The target was a cupin type-2 domain-containing protein.

Target sequence: MSIRTPRHLLFAGLALAFSLPALAHDESGEHEKITPLQEHALADVPGKKGLMVEVSYKPGQVSIPHLHQGAVFAYVLEGAVVSQLQGQQPVTYKAGDSWYEPANTPHLVSRNASESKPAKLLVWLLLDEKAPPLVPLKQ

Starting nanobody, numbered sequentially along the chain: QVQLQESGGGLVQPGGSLRLSCAASGSISRFLLMGWYRQAPGKQRELVAAIIGDGRTNYADSVKGRFTISRDNAKNTVYLQMNSLKPEDTAVYYCTAWDEKTETEYWGQGTQVTVSS

Here is the predicted structure of the unmutated complex.
Amino acid sequence: MSIRTPRHLLFAGLALAFSLPALAHDESGEHEKITPLQEHALADVPGKKGLMVEVSYKPGQVSIPHLHQGAVFAYVLEGAVVSQLQGQQPVTYKAGDSWYEPANTPHLVSRNASESKPAKLLVWLLLDEKAPPLVPLKQ
Amino acid sequence: QVQLQESGGGLVQPGGSLRLSCAASGSISRFLLMGWYRQAPGKQRELVAAIIGDGRTNYADSVKGRFTISRDNAKNTVYLQMNSLKPEDTAVYYCTAWDEKTETEYWGQGTQVTVSS
């Protein structure tokens, strides 16, 4: 008789809570590709998790306006992006540049700065354990 | 030119309630995002609540369960119902609106909310 421990089933169920931006579920390629890299509950910061993702923009791609319910740190790995947080001017960030997004700050513009070259970001987020990776402001 | 006009601010005792309103004039544009920020003296401006055109909302942790944002899309008007007010809620409250098509951000002049015993 094969033994399946109930603990493995419970652990697998928790993994389903952190799919790609569930509200967007955009398989069309119209918007950027988000690849989860690391996700960890933070024992020394109770109730919080760290989420690290790679964001890939094809030439000319644009993110839906959104916000994060936690702090965000972004670093440009490749190419350049135009980013505008609410209350700020738009900024073009190149490879090697980084920026910070305070929790709950609307990210009004995020797009590839180039119509011909790809762009790629490394993004780290500090979120409540149950928070989605982002909250879109548009359907 | 688009103008945002806040109303409903004032002096209130702790535990009291206020309702803020903000009407957009000078444009027929529908805004993707409307919301409220606040700024206390010597502090950075902070998000209080935001609402998008489809009615989804987001709140700062400090106001969750006490404040409710709503909007009337036909009137380009946003409301903030503030219940169980605390002295820490004392600030100038600013209405905001974002027009995605023009990528234009609008801000009101602010309305003072003072919570004091």

The structures and all effects on binding described here came from a prediction model and are plausible guesses, with nothing measured.

The first mutant, L32A, came out behind the starting design in the prediction. Leu32, in the nanobody's CDR1, had rested against the target's Pro65, Leu137 and Lys138. With alanine in its place, the complex could not be modelled reliably. Proline, leucine and the hydrocarbon stem of lysine all offer nonpolar surface, and a lone methyl group was probably too short to reach it.

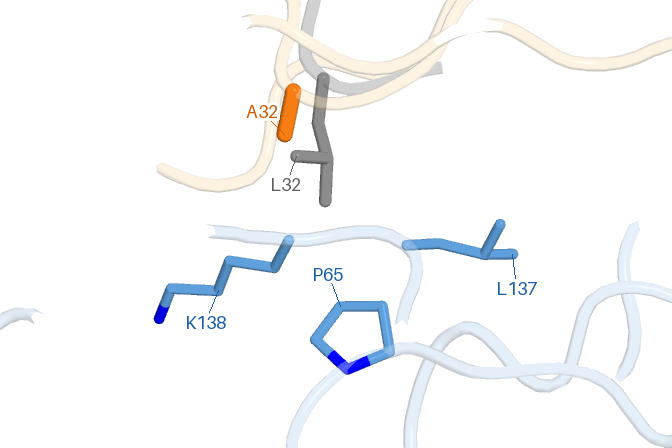
L32A is shown near the target's Pro65, Leu137 and Lys138, with the old side chain in gray, the new one in orange and target residues in blue. Each close-up shows one of several predicted models, with close polar atoms joined by dashes; only those that persist from model to model count as bonds in the text.

In CDR3, W98K was predicted to be harmful. The binder's Trp98 had lain against Leu108 on a strand of the target, whereas the lysine mutant had no dependable position on the target. The mutation exchanged a broad, rigid ring system for a flexible, charged chain, which presumably made a poor partner for leucine.

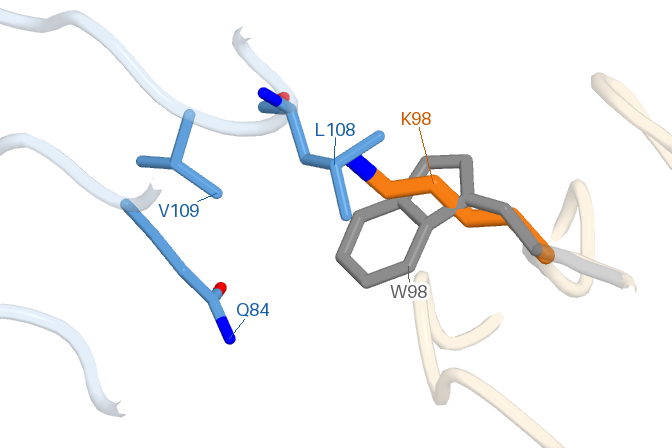
W98K is shown with the mutant laid onto the earlier design's pose, near the target's Gln84, Leu108 and Val109.

The prediction put R56N, in CDR2, behind the starting design. The binder's Arg56 had formed a hydrogen bond to the backbone of the target's Pro136, and the asparagine mutant could not be placed with any certainty. A proline in a chain has no amide hydrogen, so its backbone can only accept a hydrogen bond. Asparagine can donate one, but may have lacked the reach of arginine.

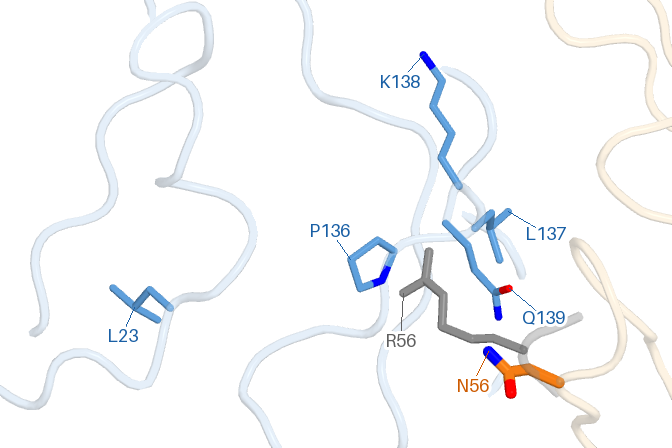
R56N is shown with the target's Leu23, Pro136, Leu137, Lys138 and Gln139.

The CDR3 mutation T102S was predicted to be neutral, coming out about level with the starting design, and was not kept. Neither threonine nor serine touched the target consistently. Elsewhere, the binder's Asn58 lost its contact with the target's Leu67, at no evident cost. Removing a methyl group away from the interface seemed to matter little.

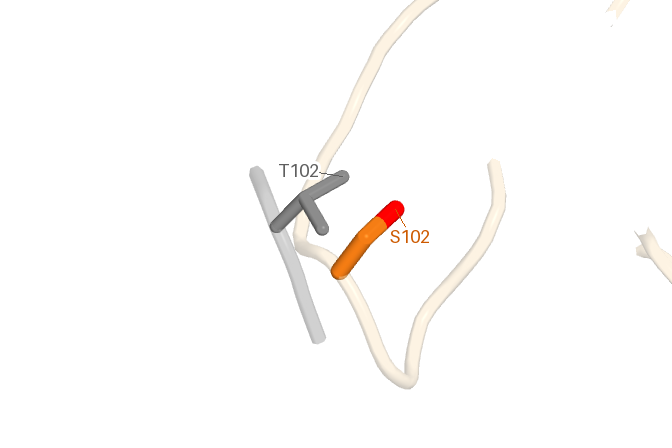
T102S is shown with no target residue close enough to be drawn.

With E105K, also in CDR3, the design came out behind in the prediction. The binder's Glu105 had leaned on the target's Gln86 and formed a hydrogen bond to the backbone of Gly87. The lysine mutant gave no trustworthy arrangement of the two proteins. A carboxylate can accept a hydrogen bond from a backbone NH and a lysine ammonium group cannot, so the mutation probably removed an acceptor that this target loop needed.

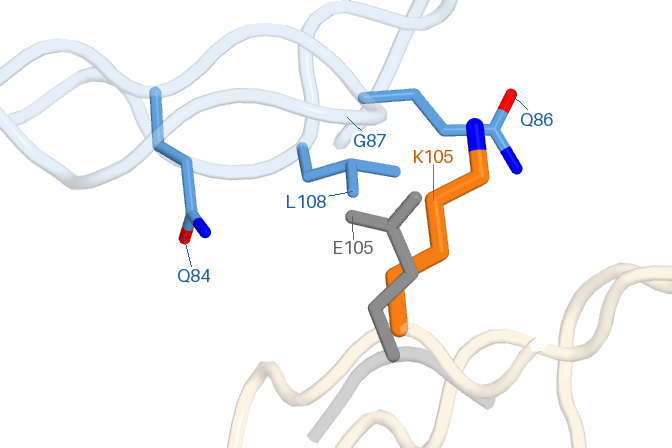
E105K is shown with the mutant laid onto the earlier design's pose, near the target's Gln84, Gln86, Gly87 and Leu108.

In CDR2, I52F was predicted to be very helpful, and this mutant became the best design so far. The binder's Ile52 had touched only the target's Leu137. Phenylalanine kept that contact and extended to Leu67 and Val135, bridging nonpolar residues from separate stretches of the target chain. Elsewhere, the binder's framework residue Leu47 gained a contact with the target's Pro106, and its Glu105 gained one with Leu108. The broad ring probably covered a hydrophobic patch that isoleucine had left partly open, and may have helped the rest of the nanobody settle.

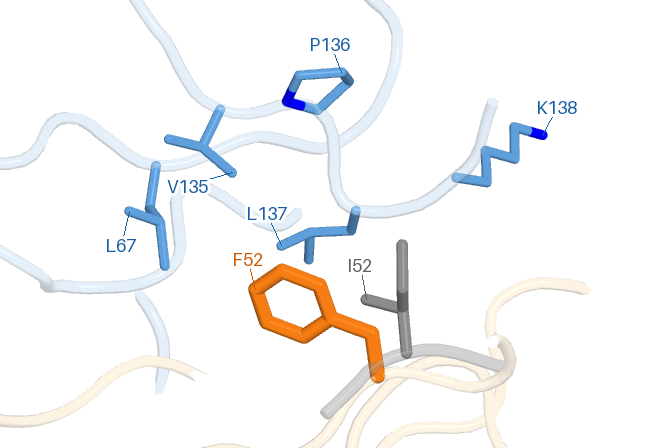
I52F is shown with the target's Leu67, Val135, Pro136, Leu137 and Lys138.

Added to the design carrying Phe52, W98F came out far behind in the prediction. In that design the binder's Trp98 touched both Pro65 and Leu108 of the target, and phenylalanine retained only Leu108. The binder's Leu47 also parted from the target's Asn104 and Pro106, and Phe52 from Val135. New contacts, from the binder's Asn58 to the backbone of the target's Asn104 and from Glu103 to Val109, did not compensate. Taken with the lysine mutant, this suggested that the site favored the full breadth of tryptophan, and that an aromatic ring alone was not enough.

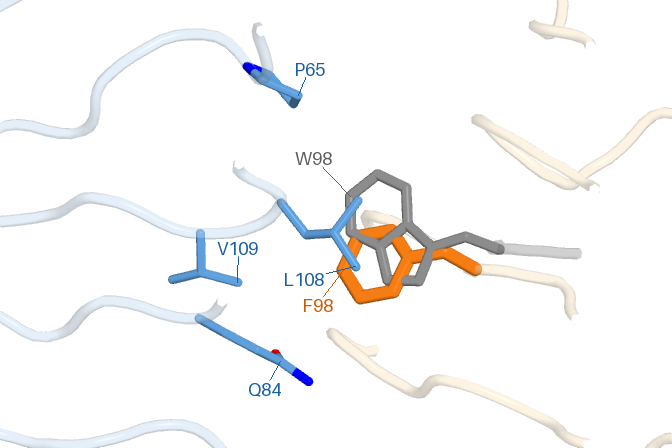
W98F is shown with the target's Pro65, Gln84, Leu108 and Val109.

The next mutation, L32S, was predicted to be very harmful relative to the best design so far. The binder's Leu32 had still been nestled against the target's Pro65, Leu137 and Lys138, and with serine the model found no convincing complex. Serine is nearly as short as alanine and also polar, so it likely offered little to this nonpolar surface.

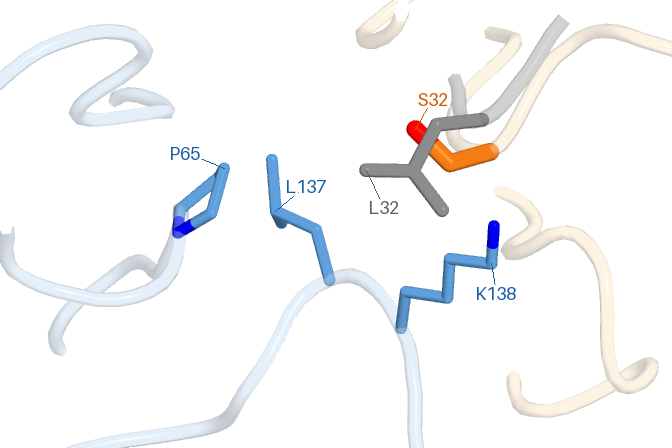
L32S is shown with the target's Pro65, Leu137 and Lys138.

At the neighboring CDR1 position, L33Y fell far behind in the prediction. The binder's Leu33 had contacted the target's Pro106 and Leu137 in the best design so far, while the placement of the tyrosine mutant remained uncertain. Tyrosine is longer and more rigid than leucine and ends in a hydroxyl that is costly to bury without a partner. It may not have fitted the space beside these nonpolar residues.

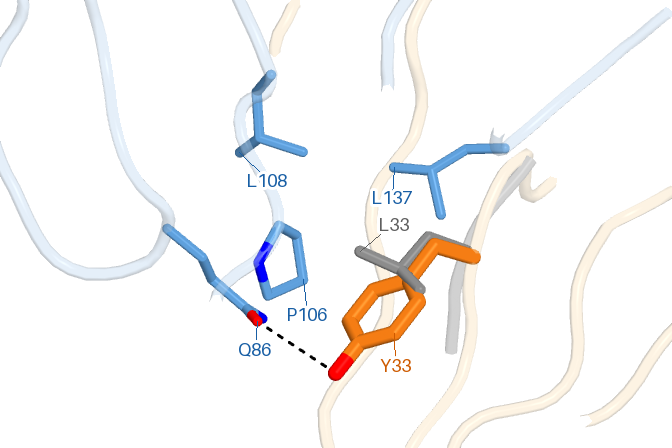
L33Y is shown with the target's Gln86, Pro106, Leu108 and Leu137.

D54K reversed a charge in CDR2 and was predicted to be very harmful. In the best design so far, the binder's Asp54 only grazed the target's Gln139. Lysine lay against Lys138 and Gln139 and formed a hydrogen bond between its own backbone and that of Gln139. The binder's Gly53 also gained a backbone hydrogen bond with the target's Leu137, and Arg56 engaged Val135 and formed a hydrogen bond to Gln139.

These additions came at a price. The binder's Arg56 lost its bond to the backbone of the target's Pro136, Asn58 lost its bond to Gln69, and Leu47 left Pro106. A positive charge beside the target's Lys138 may have been unfavorable, and the rearranged contacts were apparently a poor substitute for the old ones.

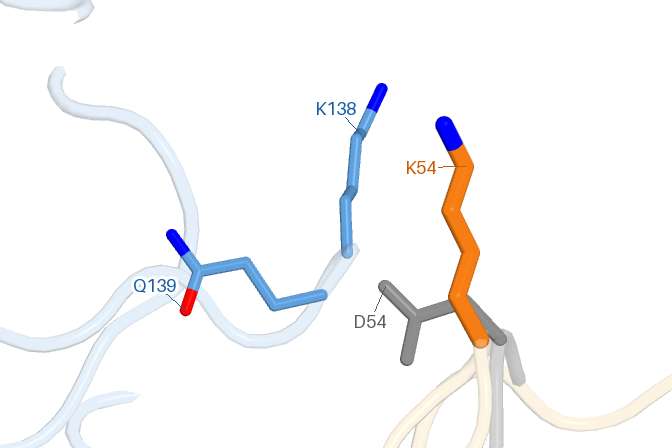
D54K is shown with the target's Lys138 and Gln139.

F52L came out far behind the best design so far in the prediction. Where the binder's Phe52 had spanned the target's Leu67, Val135 and Leu137, leucine touched only Leu137, just as isoleucine had. The binder's Leu47 also lost the target's Asn104 and Pro106, and Arg56 drew away from Gln139. The similar behavior of leucine and isoleucine suggested that this patch called for the reach and flat face of a ring as well as hydrophobicity.

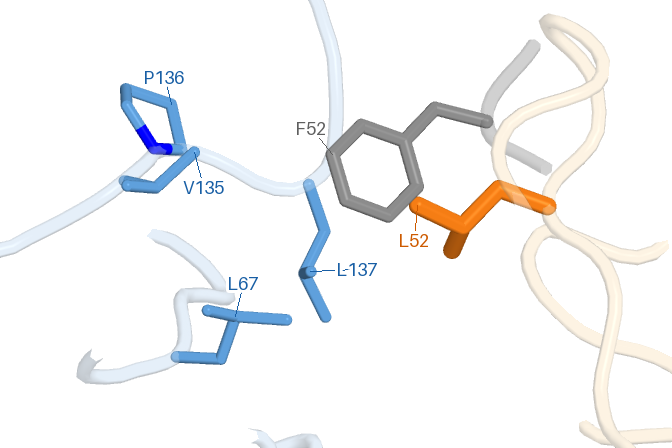
F52L is shown with the target's Leu67, Val135, Pro136 and Leu137.

For L33S, the predicted effect was very harmful. Replacing the binder's Leu33, which had touched the target's Pro106 and Leu137, left no reliable model of the complex. The small, polar serine probably left a gap beside these residues. Since the larger tyrosine had also fared badly, the position seemed to need a nonpolar side chain of intermediate size.

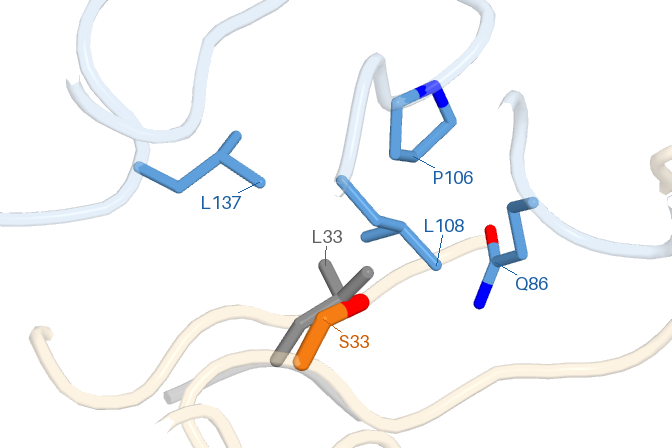
L33S is shown with the target's Gln86, Pro106, Leu108 and Leu137.

The L32F mutant finished far behind in the prediction. Phenylalanine preserved the hydrophobic character with which the binder's Leu32 had met the target's Pro65, Leu137 and Lys138, yet the mutant could not be positioned with confidence. Alanine and serine had probably been too small here, and the ring may have been too bulky or too flat. The side chain that suited binder position 52 thus did not suit position 32, although both faced the target's Leu137.

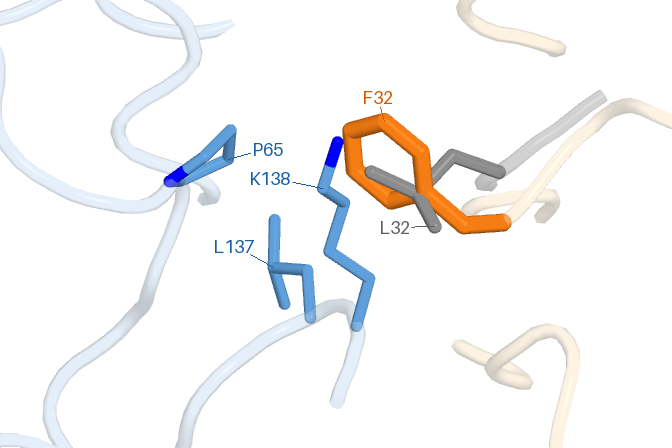
L32F is shown with the target's Pro65, Leu137 and Lys138.

R30K, in CDR1, was predicted to be helpful and was carried forward with Phe52 as the best design so far. Both side chains are positively charged, and neither made a lasting contact with the target. The contacts did not explain the gain.

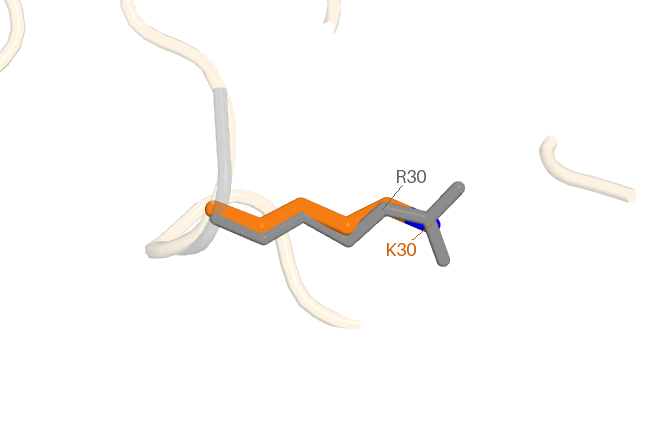
R30K is shown with no target residue near enough to be drawn.

In the design carrying Lys30 and Phe52, R56E was predicted to be very harmful. The binder's Arg56 had formed a hydrogen bond to the backbone of the target's Pro136 and rested against Gln139, but glutamate kept no regular contact. The binder's Glu100 also lost its packing and salt bridge with the target's Lys138, and Trp98 lost Pro65. Other contacts appeared, from the binder's Ser29 and Leu32 to Gln139 and between the backbones of Gly53 and Lys138, without making up the loss. A charged glutamate cannot donate a hydrogen bond to a carbonyl oxygen. Together with the asparagine mutant, this pointed to a need for a long side chain ending in a donor.

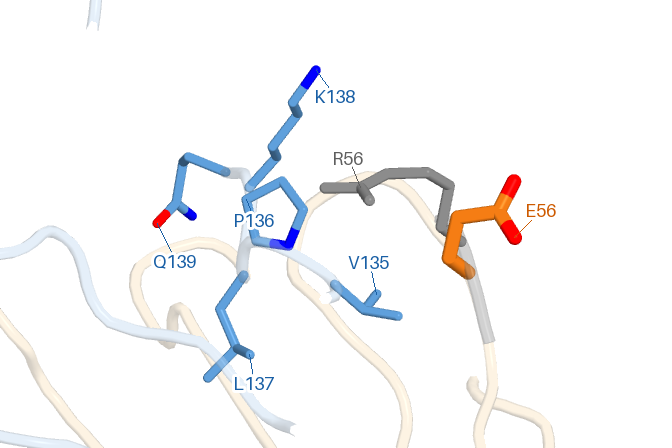
R56E is shown with the target's Val135, Pro136, Leu137, Lys138 and Gln139.

The prediction placed L32K far behind the best design so far. Once lysine replaced the binder's Leu32 at the target's Pro65, Leu137 and Lys138, no well-defined complex emerged. Lysine has a hydrocarbon stem, but it lacks the branched shape of leucine and would have brought a positive charge close to the target's Lys138. Either difference could have contributed.

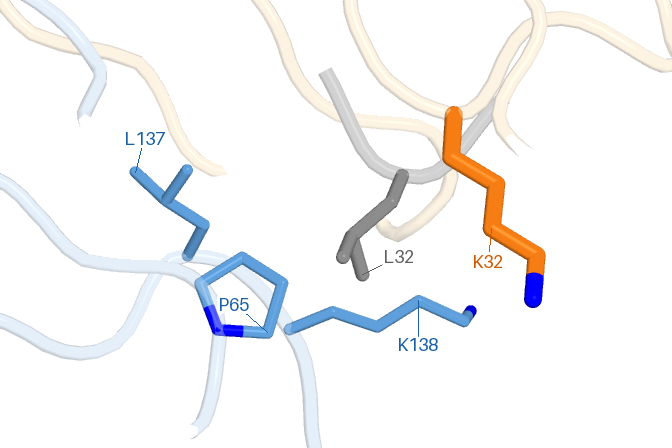
L32K is shown with the target's Pro65, Leu137 and Lys138.

L32F, now made in the presence of Lys30, was again predicted to be very harmful. As before, leucine had touched the target's Pro65, Leu137 and Lys138, and the phenylalanine mutant had no credible placement. The nearby mutation at binder position 30 had evidently not made the ring any easier to accommodate.

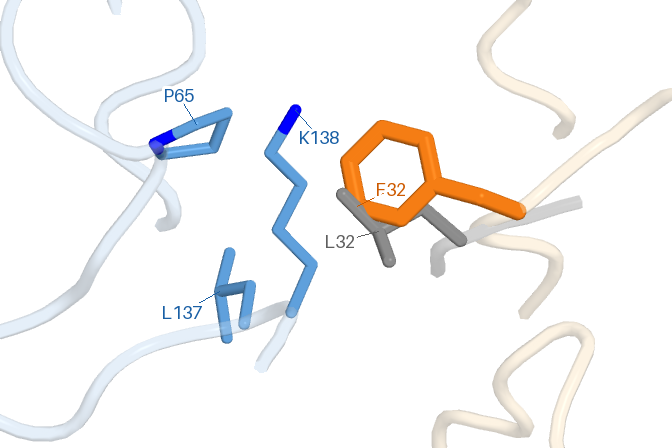
L32F is shown in the design carrying Lys30, with the target's Pro65, Leu137 and Lys138.

Shortening an acidic side chain in CDR3, E105D came out ahead in the prediction and was kept. The binder's Glu105 had lain against the target's Gln86 and Leu108 while bonding to the backbone of Gly87. Aspartate gave up that packing, retained the bond to Gly87 and added a hydrogen bond to Gln86. The binder's Trp98 lost its contact with the target's Pro65, so that contact was apparently dispensable in this design. The shorter, less flexible side chain probably held its carboxylate in a better position for the target loop, a reading consistent with the earlier setback from lysine.

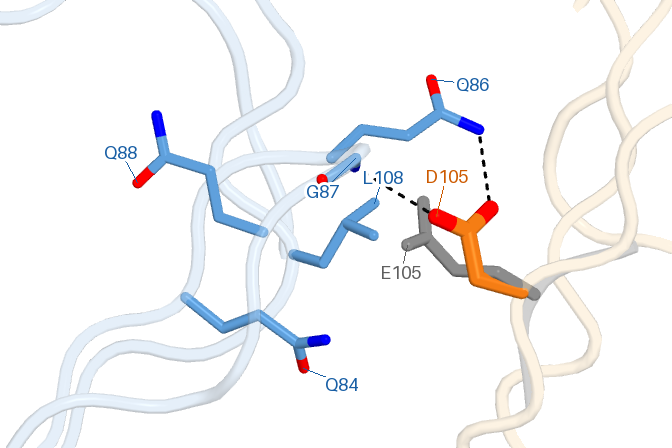
E105D is shown with the target's Gln84, Gln86, Gly87, Gln88 and Leu108.

The best design overall combined R30K, I52F and E105D. It came out far ahead of the starting nanobody in the prediction, and its interface was modelled with confidence.

Final sequence: QVQLQESGGGLVQPGGSLRLSCAASGSISKFLLMGWYRQAPGKQRELVAAIFGDGRTNYADSVKGRFTISRDNAKNTVYLQMNSLKPEDTAVYYCTAWDEKTETDYWGQGTQVTVSS

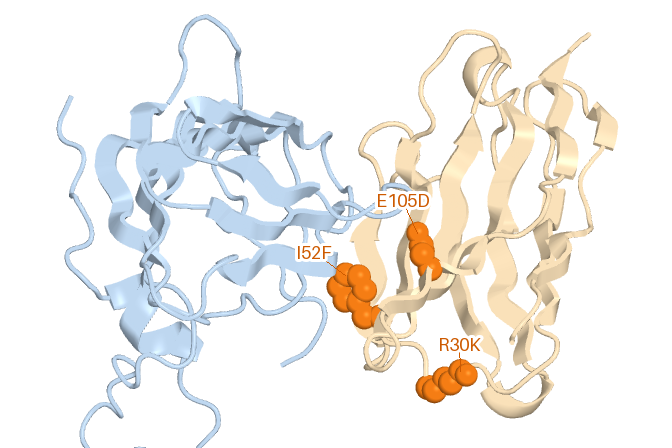
The whole final complex is shown with the target in pale blue, the binder in pale orange and the side chains that differ from the start as orange spheres.

For this target, the predictions favored close-fitting nonpolar side chains around its Leu137. On the binder, this meant phenylalanine at position 52 to reach Leu67 and Val135 as well, leucine at 32 against Pro65 and Lys138, and leucine at 33 against Pro106. Tryptophan was preferred at binder position 98, where it covered the target's Leu108 and Val109 in the final model.

Among polar residues, the predictions favored arginine at binder position 56 as a long donor to the backbone of the target's Pro136, and aspartate at 105 as a short acceptor for Gln86 and the backbone of Gly87. Lysine was preferred to arginine at binder position 30 for reasons that remained unclear. The final model also relied on binder residues that were never varied: Tyr37 and Thr96 bonded to the target's Gln86, Asn58 bonded to Gln69 and Asn104, Glu100 paired with Lys138, Leu47 lay against Asn104 and Pro106, and Trp107 against Gly87. The binder's Asp61 sat near the like-charged Asp128 of the target, a possible repulsion that went untested.

The predictions argued against smaller, polar or aromatic replacements for the binder's Leu32 and Leu33, smaller side chains at 52 and 98, a short or acidic residue at 56, and lysine at 32, 54, 98 or 105. They favored side chains matched in shape and hydrogen bonding to each patch of the target, while extra contacts gained at the expense of that fit brought no predicted benefit.